# An antibody Fv against Escherichia coli YhhH, mutation by mutation

Our starting design is an antibody Fv that sits across a helical stretch and a neighboring loop of YhhH, an uncharacterized protein from Escherichia coli.

Here is the target: MSAEFMVICKKILFRNCVIVSLFVFTYNTWAQCNNNIKIMRKYESEGKYTVRNLVKNKAIALELAEIYVKNRYGQDAAEEEKPYEITELTTSWVVEGTIHSDQIAGGVFIIEIGKNDGRILNFGHGK

And here is the starting design: VH: EVQLVQSGAEVKKPGESLKISCKGSGYDATAYGIAWVRQMPGKGLEWMGMIVPYNSETRYSPSFQGQVTISADKSITTAYLQWSSLKASDTAMYYCARGLTPRSFALEYWGQGTLVTVSS VL: DIVMTQTPLSSPVTLGQPASISCRSSQSLVDSRGKNLLSWLQQRPGQPPRLLIYKASKRASGVPDRFSGSGAGTDFTLKISRVEAEDVGVYYCMQDLQTPPTFGGGTKVEIK

Predicted starting complex, target first:
């Protein structure tokens, strides 16, 4: 089934093929395969354009950092490591939590966020 | 889902060595330390010490310094509690636990416990 | 080390009635940001401990709202508004301000 399904999906270029090369399949399976290929090609075309300068300033970088830290380490960690420190590098922002005198177990988060597309370049938590 | 799974119950004689384990999953093991907590039969809870697996830094309660060894494997997902020479007074339930946050000792996740029985 | 003293040692309670557990520390549990680093744990018979309350008053995930924590500095209270059968067990306070973290001696809650 999956091997035949994949062959059918590869042949969904039928709008560019004048030869009727048909395999008998259920209508639902064929419609699903065709729709998935249309979605993939849409994203491939739009993905050719490079996203640039999406994270324009410190405020945006700090908001992204808090979202990522909250999602990975929880809201309590994100709050207790405030205020955040931010360093601008050539192509990225580095955001770090801060240490307070009351911590006893470990360090702070550090995250590096790309200026162009907001992707995570480094993300971890110190000791 | 955060889980801490401990090794099974042990029955030992005085003078024998022992190493019990705590395997963590479902979280960033490079960020969180693992604490060990003793509970003697019918008694309360005692914090023994902890390890941060990333750099193997260890901290011990003064009562347990030199009495046990806390360590972790190279994959940093498993912490260990180890005795070189067991005593009858080491008979207890041993729990591992992870903090609520990477910096907190508020112990949110607990292993199921490892019962260690030391008798002649 | 910070000494944690719990009272009472045993608290027999009628089902559906409130229970109140006291914890006193030998020194203030307030951190540099004004937070009280005091936790409450529940240990049901035959089970590992479970975090109920942290930072004196915050409920941990999945903890019913009949559990509440209050207090500051050196004096803290855990309250159960309406005790249920599943609340039987031993309750511990714990400070997490400094190393070593230390526990209270425990309070046994049982149905009378």
């Amino acid at each position: 089934m999956s091997a035949e399904f994949m062959v059918i999906c590869k042949k969904i270029l039928f709008r560019n093929c004048v030869i009727v090369s048909l395999f008998v399949f259920t209508y639902n399976t064929w419609a699903q395969c065709n729709n998935n290929i249309k979605i993939m090609r849409k994203y491939e075309s739009e993905g050719k354009y490079t996203v640039r300068n999406l994270v324009k300033n410190k405020a945006i970088a700090l908001e992204l950092a808090e979202i990522y830290v909250k999602n990975r380490y929880g809201q309590d960690a994100a709050e207790e490591e405030k205020p955040y420190e931010i360093t601008e590098l050539t192509t990225s922002w580095v955001v770090e939590g801060t240490i307070h005198s009351d911590q006893i177990a470990g360090g702070v988060f550090i995250i590096e966020i790309g200026k162009n597309d907001g992707r995570i370049l480094n993300f971890g938590h110190g000791k | 889902e955060v889980q801490l799974v401990q090794s099974g119950a042990e029955v030992k004689k005085p003078g024998e060595s022992l190493k019990i384990s705590c395997k963590g999953s479902g979280y960033d093991a490079t960020a969180y330390g693992i604490a060990w907590v003793r509970q003697m039969p019918g008694k309360g809870l005692e914090w023994m010490g902890m390890i941060v697996p990333y750099n193997s830094e260890t901290r011990y309660s003064p009562s347990f310094q030199g009495q046990v060894t806390i360590s972790a494997d190279k994959s940093i997902t498993t912490a260990y509690l180890q005795w070189s020479s067991l005593k009858a007074s080491d008979t207890a339930m041993y729990y591992c636990a992870r903090g609520l946050t990477p910096r907190s000792f508020a112990l949110e996740y607990w292993g199921q416990g490892t019962l260690v029985t030391v008798s002649s | 080390d910070i000494v944690m003293t719990q009272t009472p040692l045993s608290s027999p309670v009628t089902l559906g009635q409130p229970a109140s557990i006291s914890c006193r520390s030998s020194q203030s549990l307030v951190d540099s940001r004004g937070k009280n680093l005091l936790s409450w744990l529940q240990q049901r018979p035959g089970q590992p401990p479970r975090l109920l309350i942290y930072k004196a008053s915050k409920r941990a995930s999945g903890v019913p709202d009949r559990f509440s924590g209050s207090g500051a500095g050196t004096d803290f209270t855990l309250k159960i508004s309406r005790v249920e059968a599943e609340d039987v067990g031993v309750y511990y306070c714990m400070q997490d301000l400094q190393t070593p973290p230390t526990f209270g001696g425990g309070t046994k809650v049982e149905i009378k």

Every structure and outcome we will see comes from computation, and none from an experiment. Numbering runs sequentially along each chain; binder residues are marked VH or VL, and the rest are the target's.

On the helical side, VH Asp28 pairs with Arg72, VH Tyr32 rests against Tyr73, and VH Thr101, VL Tyr54 and VL Lys58 surround Asp76. On the loop side, VH Arg103 hydrogen-bonds to the Gly107 backbone, VH Phe105 covers Ile104 and Ala105, and VL Arg33 meets His100.

## VL T99S

We begin in CDR-L3, where VL Thr99 has no steady contact with the target. Modeling suggests that with T99S the binder retains its affinity. The serine only grazes Gln103, and contacts gained and lost elsewhere may cancel. The starting design remains the current lead.

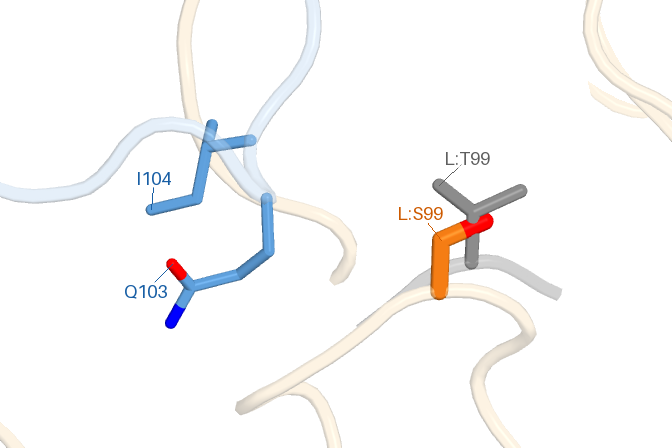
VL T99S beside target Gln103 and Ile104, with the old side chain gray, the new one orange and target residues blue. These views use one predicted model apiece and draw its polar contacts as dashes; the text goes by what most predictions agree on, which may be fewer bonds.

## VH Y54D/VL D96V

VH Tyr54 lies against Lys127, while VL Asp96 has no lasting partner. The Y54D/D96V change is predicted to leave affinity about the same. The new aspartate brushes His125 and the valine brushes Gln103. The tyrosine ring seems dispensable, at least in this pairing, and neither mutation is kept.

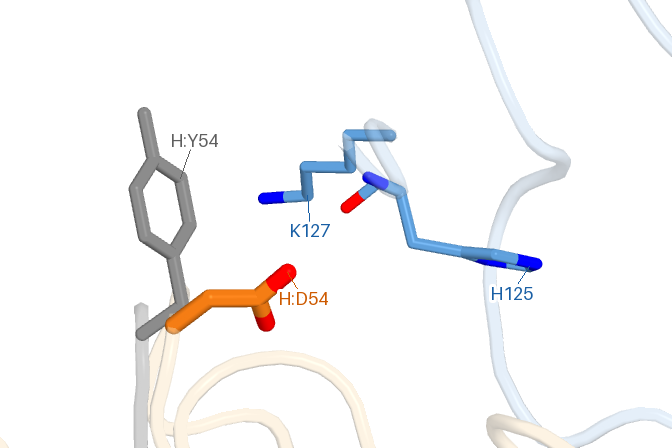
VH Y54D with target His125 and Lys127.

## VH N55W

VH Asn55, in CDR-H2, makes no consistent contact. If N55W is introduced, binding is expected to stay about the same. Tryptophan hydrogen-bonds to the His125 backbone and lies over Gly126 and Lys127, but VH Asp28 lets go of Tyr73, perhaps offsetting the gain. We keep asparagine.

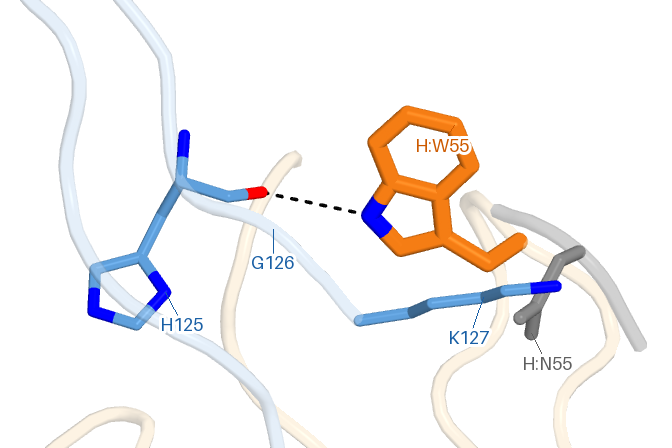
VH N55W with target His125, Gly126 and Lys127.

## VH F105L/VL T99F

VH Phe105, in CDR-H3, covers Ile104 and Ala105; VL Thr99 has no steady partner. Looking at F105L/T99F, the predicted binding verdict is favorable. Leucine keeps both hydrophobic contacts, the new phenylalanine grazes Ile104, and VH Arg103 gains a hold on Glu80. The target loop may fit more comfortably, though we cannot credit either mutation alone. Both go into the current lead.

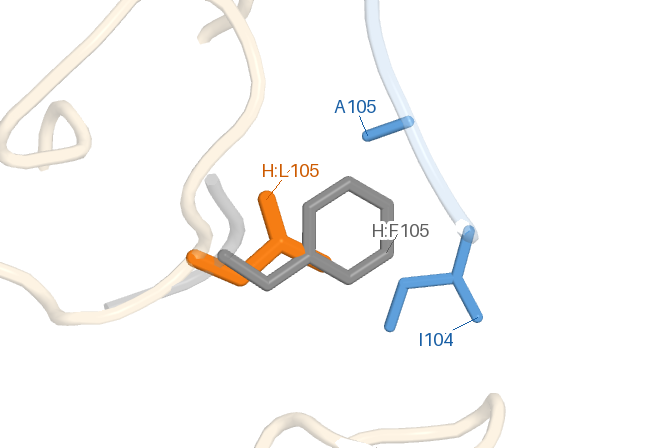
VH F105L with target Ile104 and Ala105.

## VH L105N

Now we swap VH Leu105, resting on Ile104 and Ala105, for a polar residue of similar size. On this prediction, L105N would make binding little different. Asparagine only skims Gln103 and Ala105, while VH Met50 comes against Ile104, possibly compensating. Leucine stays.

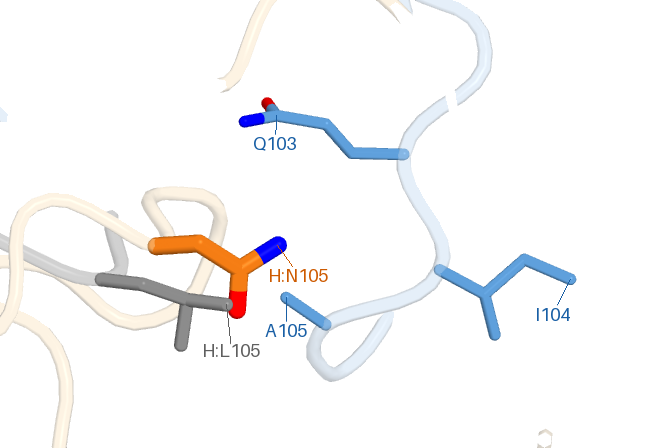
VH L105N with target Gln103, Ile104 and Ala105.

## VL S32R

In CDR-L1, VL Ser32 hydrogen-bonds to Asp102 through both backbone and side chain. Against the current lead, S32R likely loses on predicted binding. Arginine settles against His100 and keeps neither bond. A small hydroxyl apparently suits this carboxylate better than a long, positive side chain does.

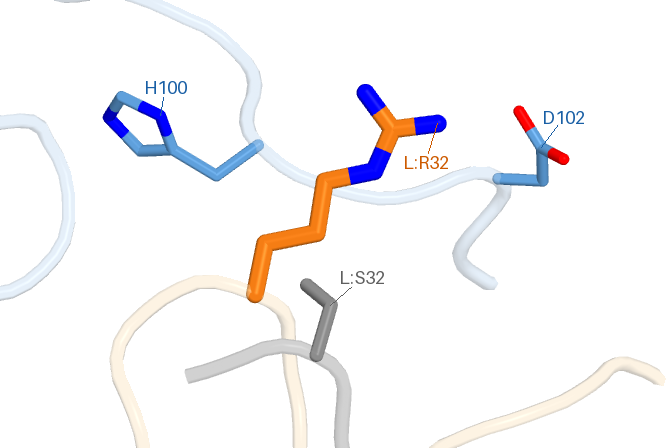
VL S32R with target His100 and Asp102.

## VL D31R

Next door, VL Asp31 sits close to Asp102, one negative charge near another. Modeling suggests that with D31R the binder loses affinity. Reversing the charge looks attractive on paper, but no reliable placement emerges, so we have no contacts to explain the loss.

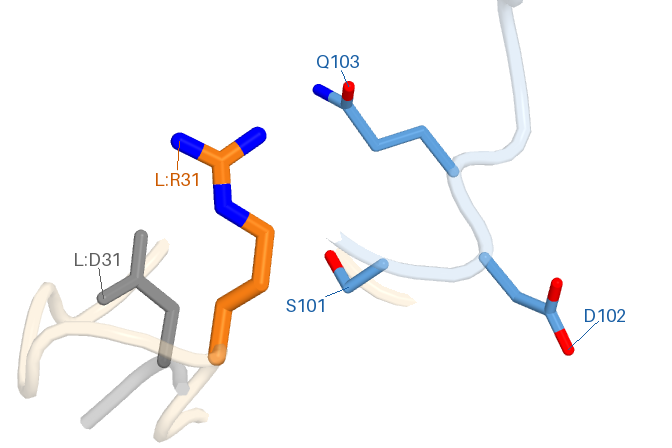
VL D31R with target Ser101, Asp102 and Gln103.

## VH E57D/VL L37Q

VH Glu57 just reaches Lys127, and VL Leu37 has no stable target contact. The E57D/L37Q change does not appreciably alter computed affinity. The shorter acid forms a salt bridge with Lys127, while the glutamine finds no partner. Such a bridge may repay little more than the cost of displacing water. Neither mutation goes forward.

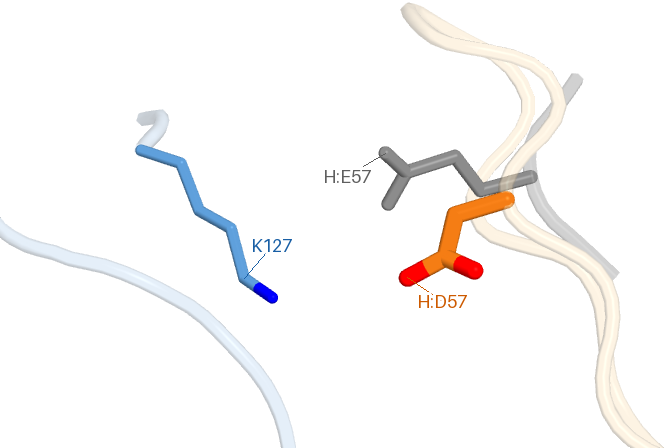
VH E57D with target Lys127.

## VL R33N

VL Arg33 hydrogen-bonds to the backbones of Glu80 and Lys82, and both touches and bonds to His100. If R33N is introduced, binding is predicted to weaken. Asparagine bonds to His100 and Ser101 but gives up the other two partners, and VH Arg103 loses backbone bonds too. Arginine's length probably lets it span both target segments.

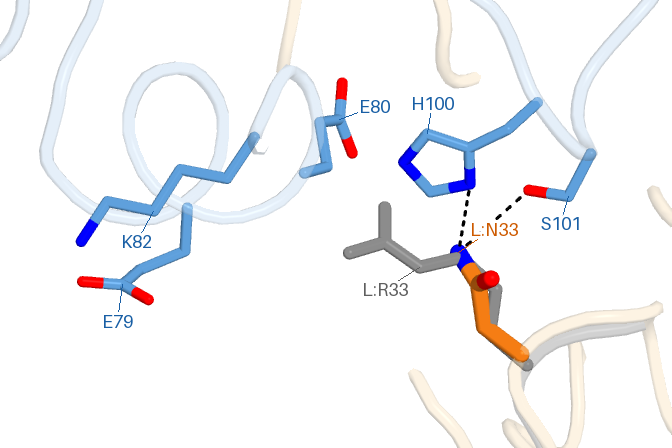
VL R33N with target Glu79, Glu80, Lys82, His100 and Ser101.

## VH R103Y

VH Arg103 bonds to the backbones of Glu80, Thr98 and Gly107, and lies against Glu80, Glu81 and Gly106. For R103Y, the computed binding verdict is unfavorable. The complex cannot be placed with confidence, so we can only infer that tyrosine fails to replace arginine's several hydrogen-bond donors.

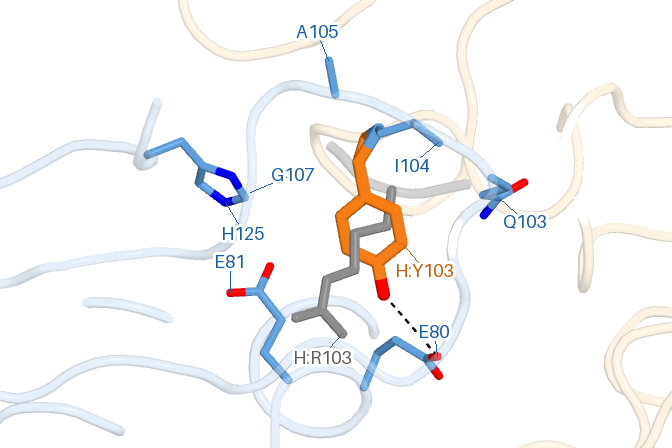
VH R103Y with target residues including Glu80, Glu81 and Gly107.

## VH D28W/VL D31K

VH Asp28 makes a salt bridge with Arg72 and a hydrogen bond to Tyr73; VL Asp31 lies near Asp102. On this prediction, D28W/D31K would make binding far weaker. There is no trustworthy structure to inspect. Removing the salt bridge may hurt, but a positive charge at VL position 31 has already fared poorly alone, so we cannot divide the blame.

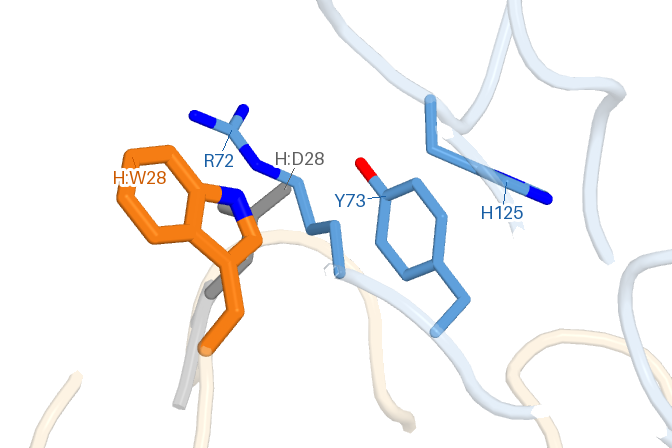
VH D28W with target Arg72, Tyr73 and His125.

## VH R103H

We return to VH Arg103 and its backbone partners Glu80, Thr98 and Gly107. Against the current lead, R103H likely loses on modeled binding. Histidine keeps the Gly107 bond and adds bonds to the Glu80 and Gln103 side chains, but misses the Glu80 and Thr98 backbones. Like tyrosine, it probably lacks the reach and steady positive charge this site favors.

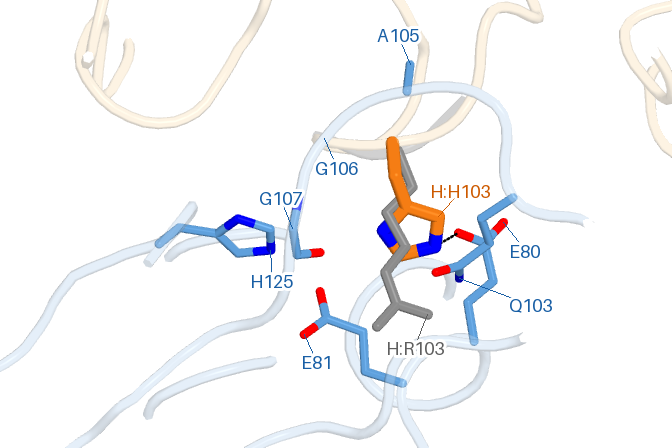
VH R103H with target residues including Glu80, Glu81, Gln103 and Gly107.

## VH N55Y/VL D96I

VH Asn55 still has no regular partner, and VL Asp96 now grazes Ile104. Modeling suggests that with N55Y/D96I the binder retains its affinity. Isoleucine also just grazes Ile104. Tyrosine engages His125, Gly126 and Lys127 as tryptophan does, and again VH Asp28 loses contacts, suggesting a similar trade. We keep neither mutation.

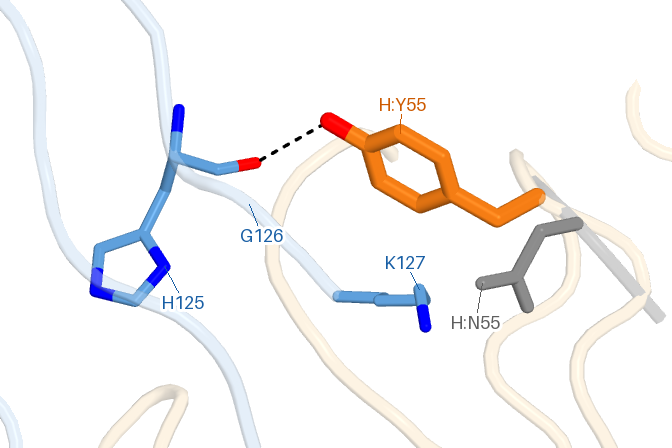
VH N55Y with target His125, Gly126 and Lys127.

## VH P102Y

VH Pro102 nestles against Tyr73 and His125. Within the binder, the P102Y change decreases predicted affinity. Tyrosine adds hydrogen bonds to Glu81 and the backbones of Gly107 and Phe109, but the binder shifts, and VH Asp28 loses its bonds to Arg72 and Tyr73. Compact, rigid proline may preserve a better overall fit.

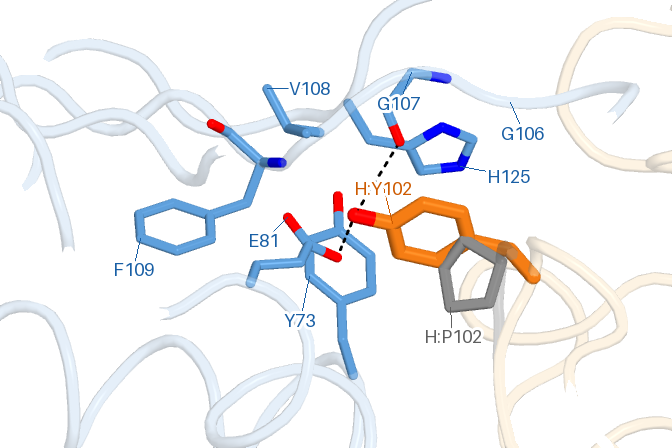
VH P102Y with target residues including Tyr73, Glu81, Gly107, Phe109 and His125.

## VH Y32V/T101N

VH Tyr32 leans on Tyr73, while VH Thr101 fits against Asp76 and Ala77 and hydrogen-bonds to Glu80. If Y32V/T101N is introduced, binding is expected to weaken greatly. No dependable arrangement emerges. Disturbing both supports on the helical face is a plausible cause, though either mutation could dominate.

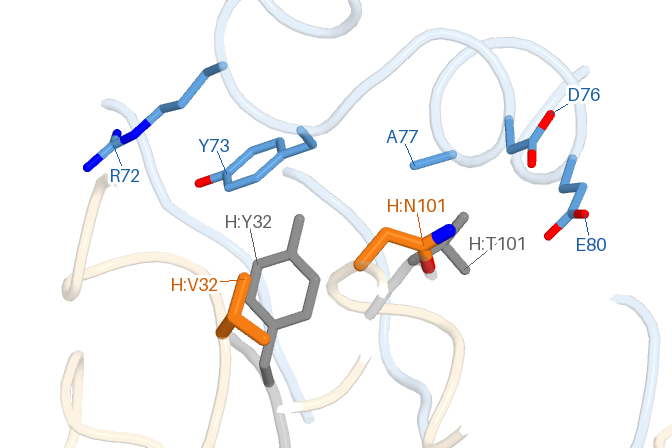
VH Y32V/T101N with target Arg72, Tyr73, Asp76, Ala77 and Glu80.

## VH R59I

From CDR-H2, VH Arg59 hydrogen-bonds to the Ile104 backbone. Looking at R59I, the modeled binding verdict is unfavorable. Isoleucine makes no steady contact, and VH Arg103 loses its bond to Glu80. Earlier designs shed the Ile104 bond without a clear penalty, so that bond alone may not explain this result.

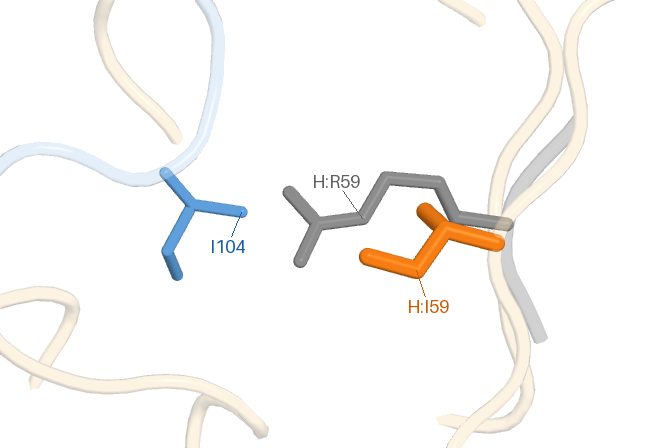
VH R59I with target Ile104.

## VH V52Y

VH Val52, in the same loop, has no sustained contact with the target. On this prediction, V52Y would make binding slightly stronger. Tyrosine touches Gly106 and hydrogen-bonds to its backbone, while VL Lys55 gains a salt bridge with Glu80. A longer side chain with a polar tip seems useful here, and V52Y joins the current lead.

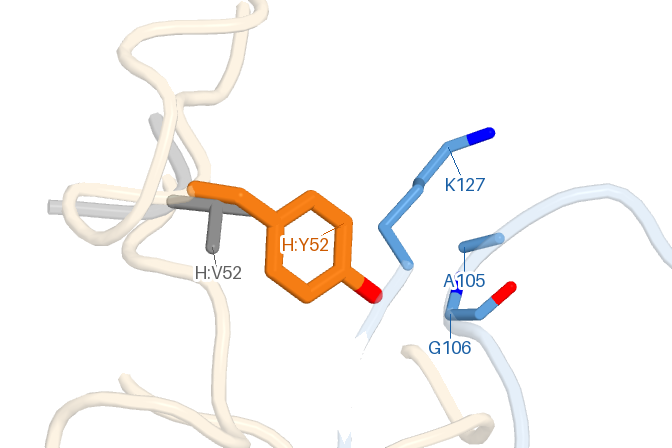
VH V52Y with target Ala105, Gly106 and Lys127.

## VH L100Y

VH Leu100 now only brushes Asp76. Against the current lead, L100Y likely ties on predicted binding. Tyrosine makes fuller contact with Asp76, but laying a ring against a charged side chain may offer little. We keep leucine.

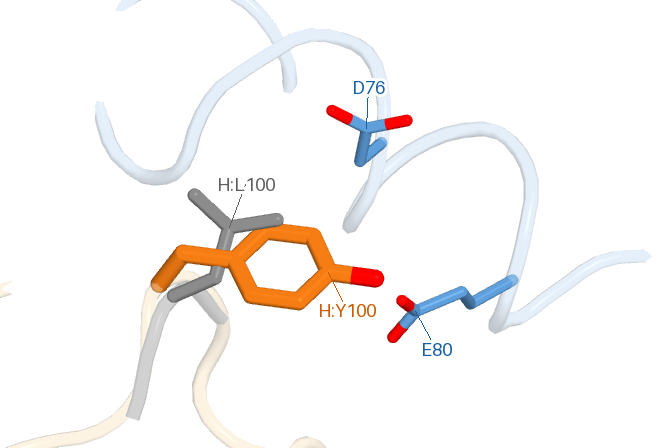
VH L100Y with target Asp76 and Glu80.

## VH Y52E

VH Tyr52 rests on Gly106 and bonds to its backbone. Modeling suggests that with Y52E the binder gains affinity. Glutamate keeps the hydrogen bond without the ring's packing, and VH Arg103 regains contact with Glu80. Across valine, tyrosine and glutamate, polar reach appears to matter more than bulk. Y52E is carried forward.

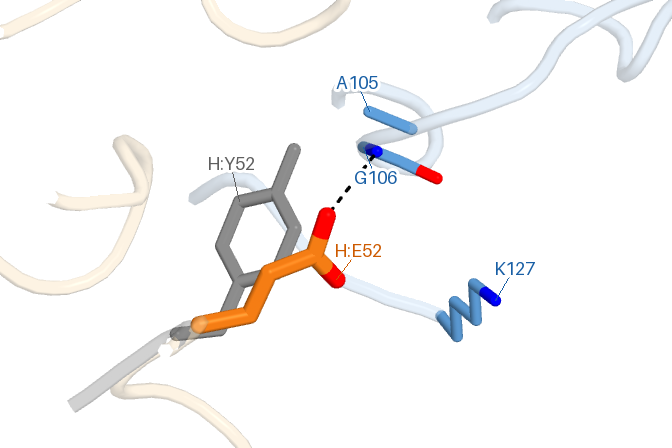
VH Y52E with target Ala105, Gly106 and Lys127.

## VH V52E/F105L with VL T99F

The best design overall carries these three mutations. Its predicted binding is far better than the starting design's, with moderate confidence in the modeled interface.

Here is its sequence: VH: EVQLVQSGAEVKKPGESLKISCKGSGYDATAYGIAWVRQMPGKGLEWMGMIEPYNSETRYSPSFQGQVTISADKSITTAYLQWSSLKASDTAMYYCARGLTPRSLALEYWGQGTLVTVSS VL: DIVMTQTPLSSPVTLGQPASISCRSSQSLVDSRGKNLLSWLQQRPGQPPRLLIYKASKRASGVPDRFSGSGAGTDFTLKISRVEAEDVGVYYCMQDLQFPPTFGGGTKVEIK

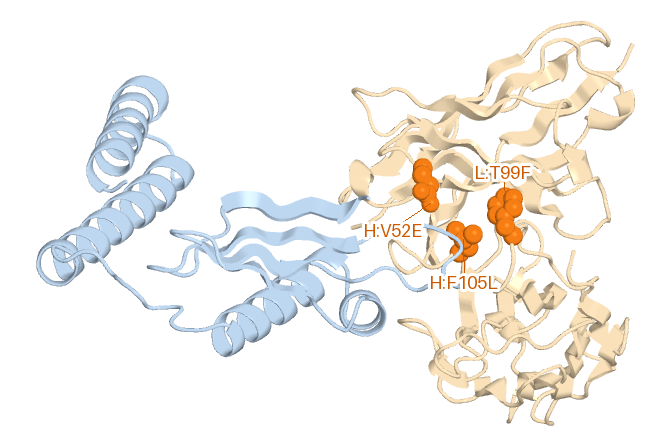
The whole final complex, with the target pale blue, the binder pale orange and the side chains that differ from the start as orange spheres.

So what does YhhH want from a binder? The predictions favor long polar side chains that reach its backbone: arginines at VH 103, VH 59 and VL 33, and glutamate at VH 52. They favor a small hydrogen-bond donor at VL 32 for Asp102, and the pairing of VH Leu105 with VL Phe99 near Ile104, although VH 105 also tolerates asparagine. On the helical face, they favor keeping compact VH Pro102 and, on the evidence of paired mutations only, acidic VH Asp28, aromatic VH Tyr32 and small, polar VH Thr101.

They show little return from aromatic rings at VH 55 or VH 100. And they argue against rings in place of VH Arg103, tyrosine at VH 102, and positive charges at VL 31 or VL 32, however inviting the nearby Asp102 looks.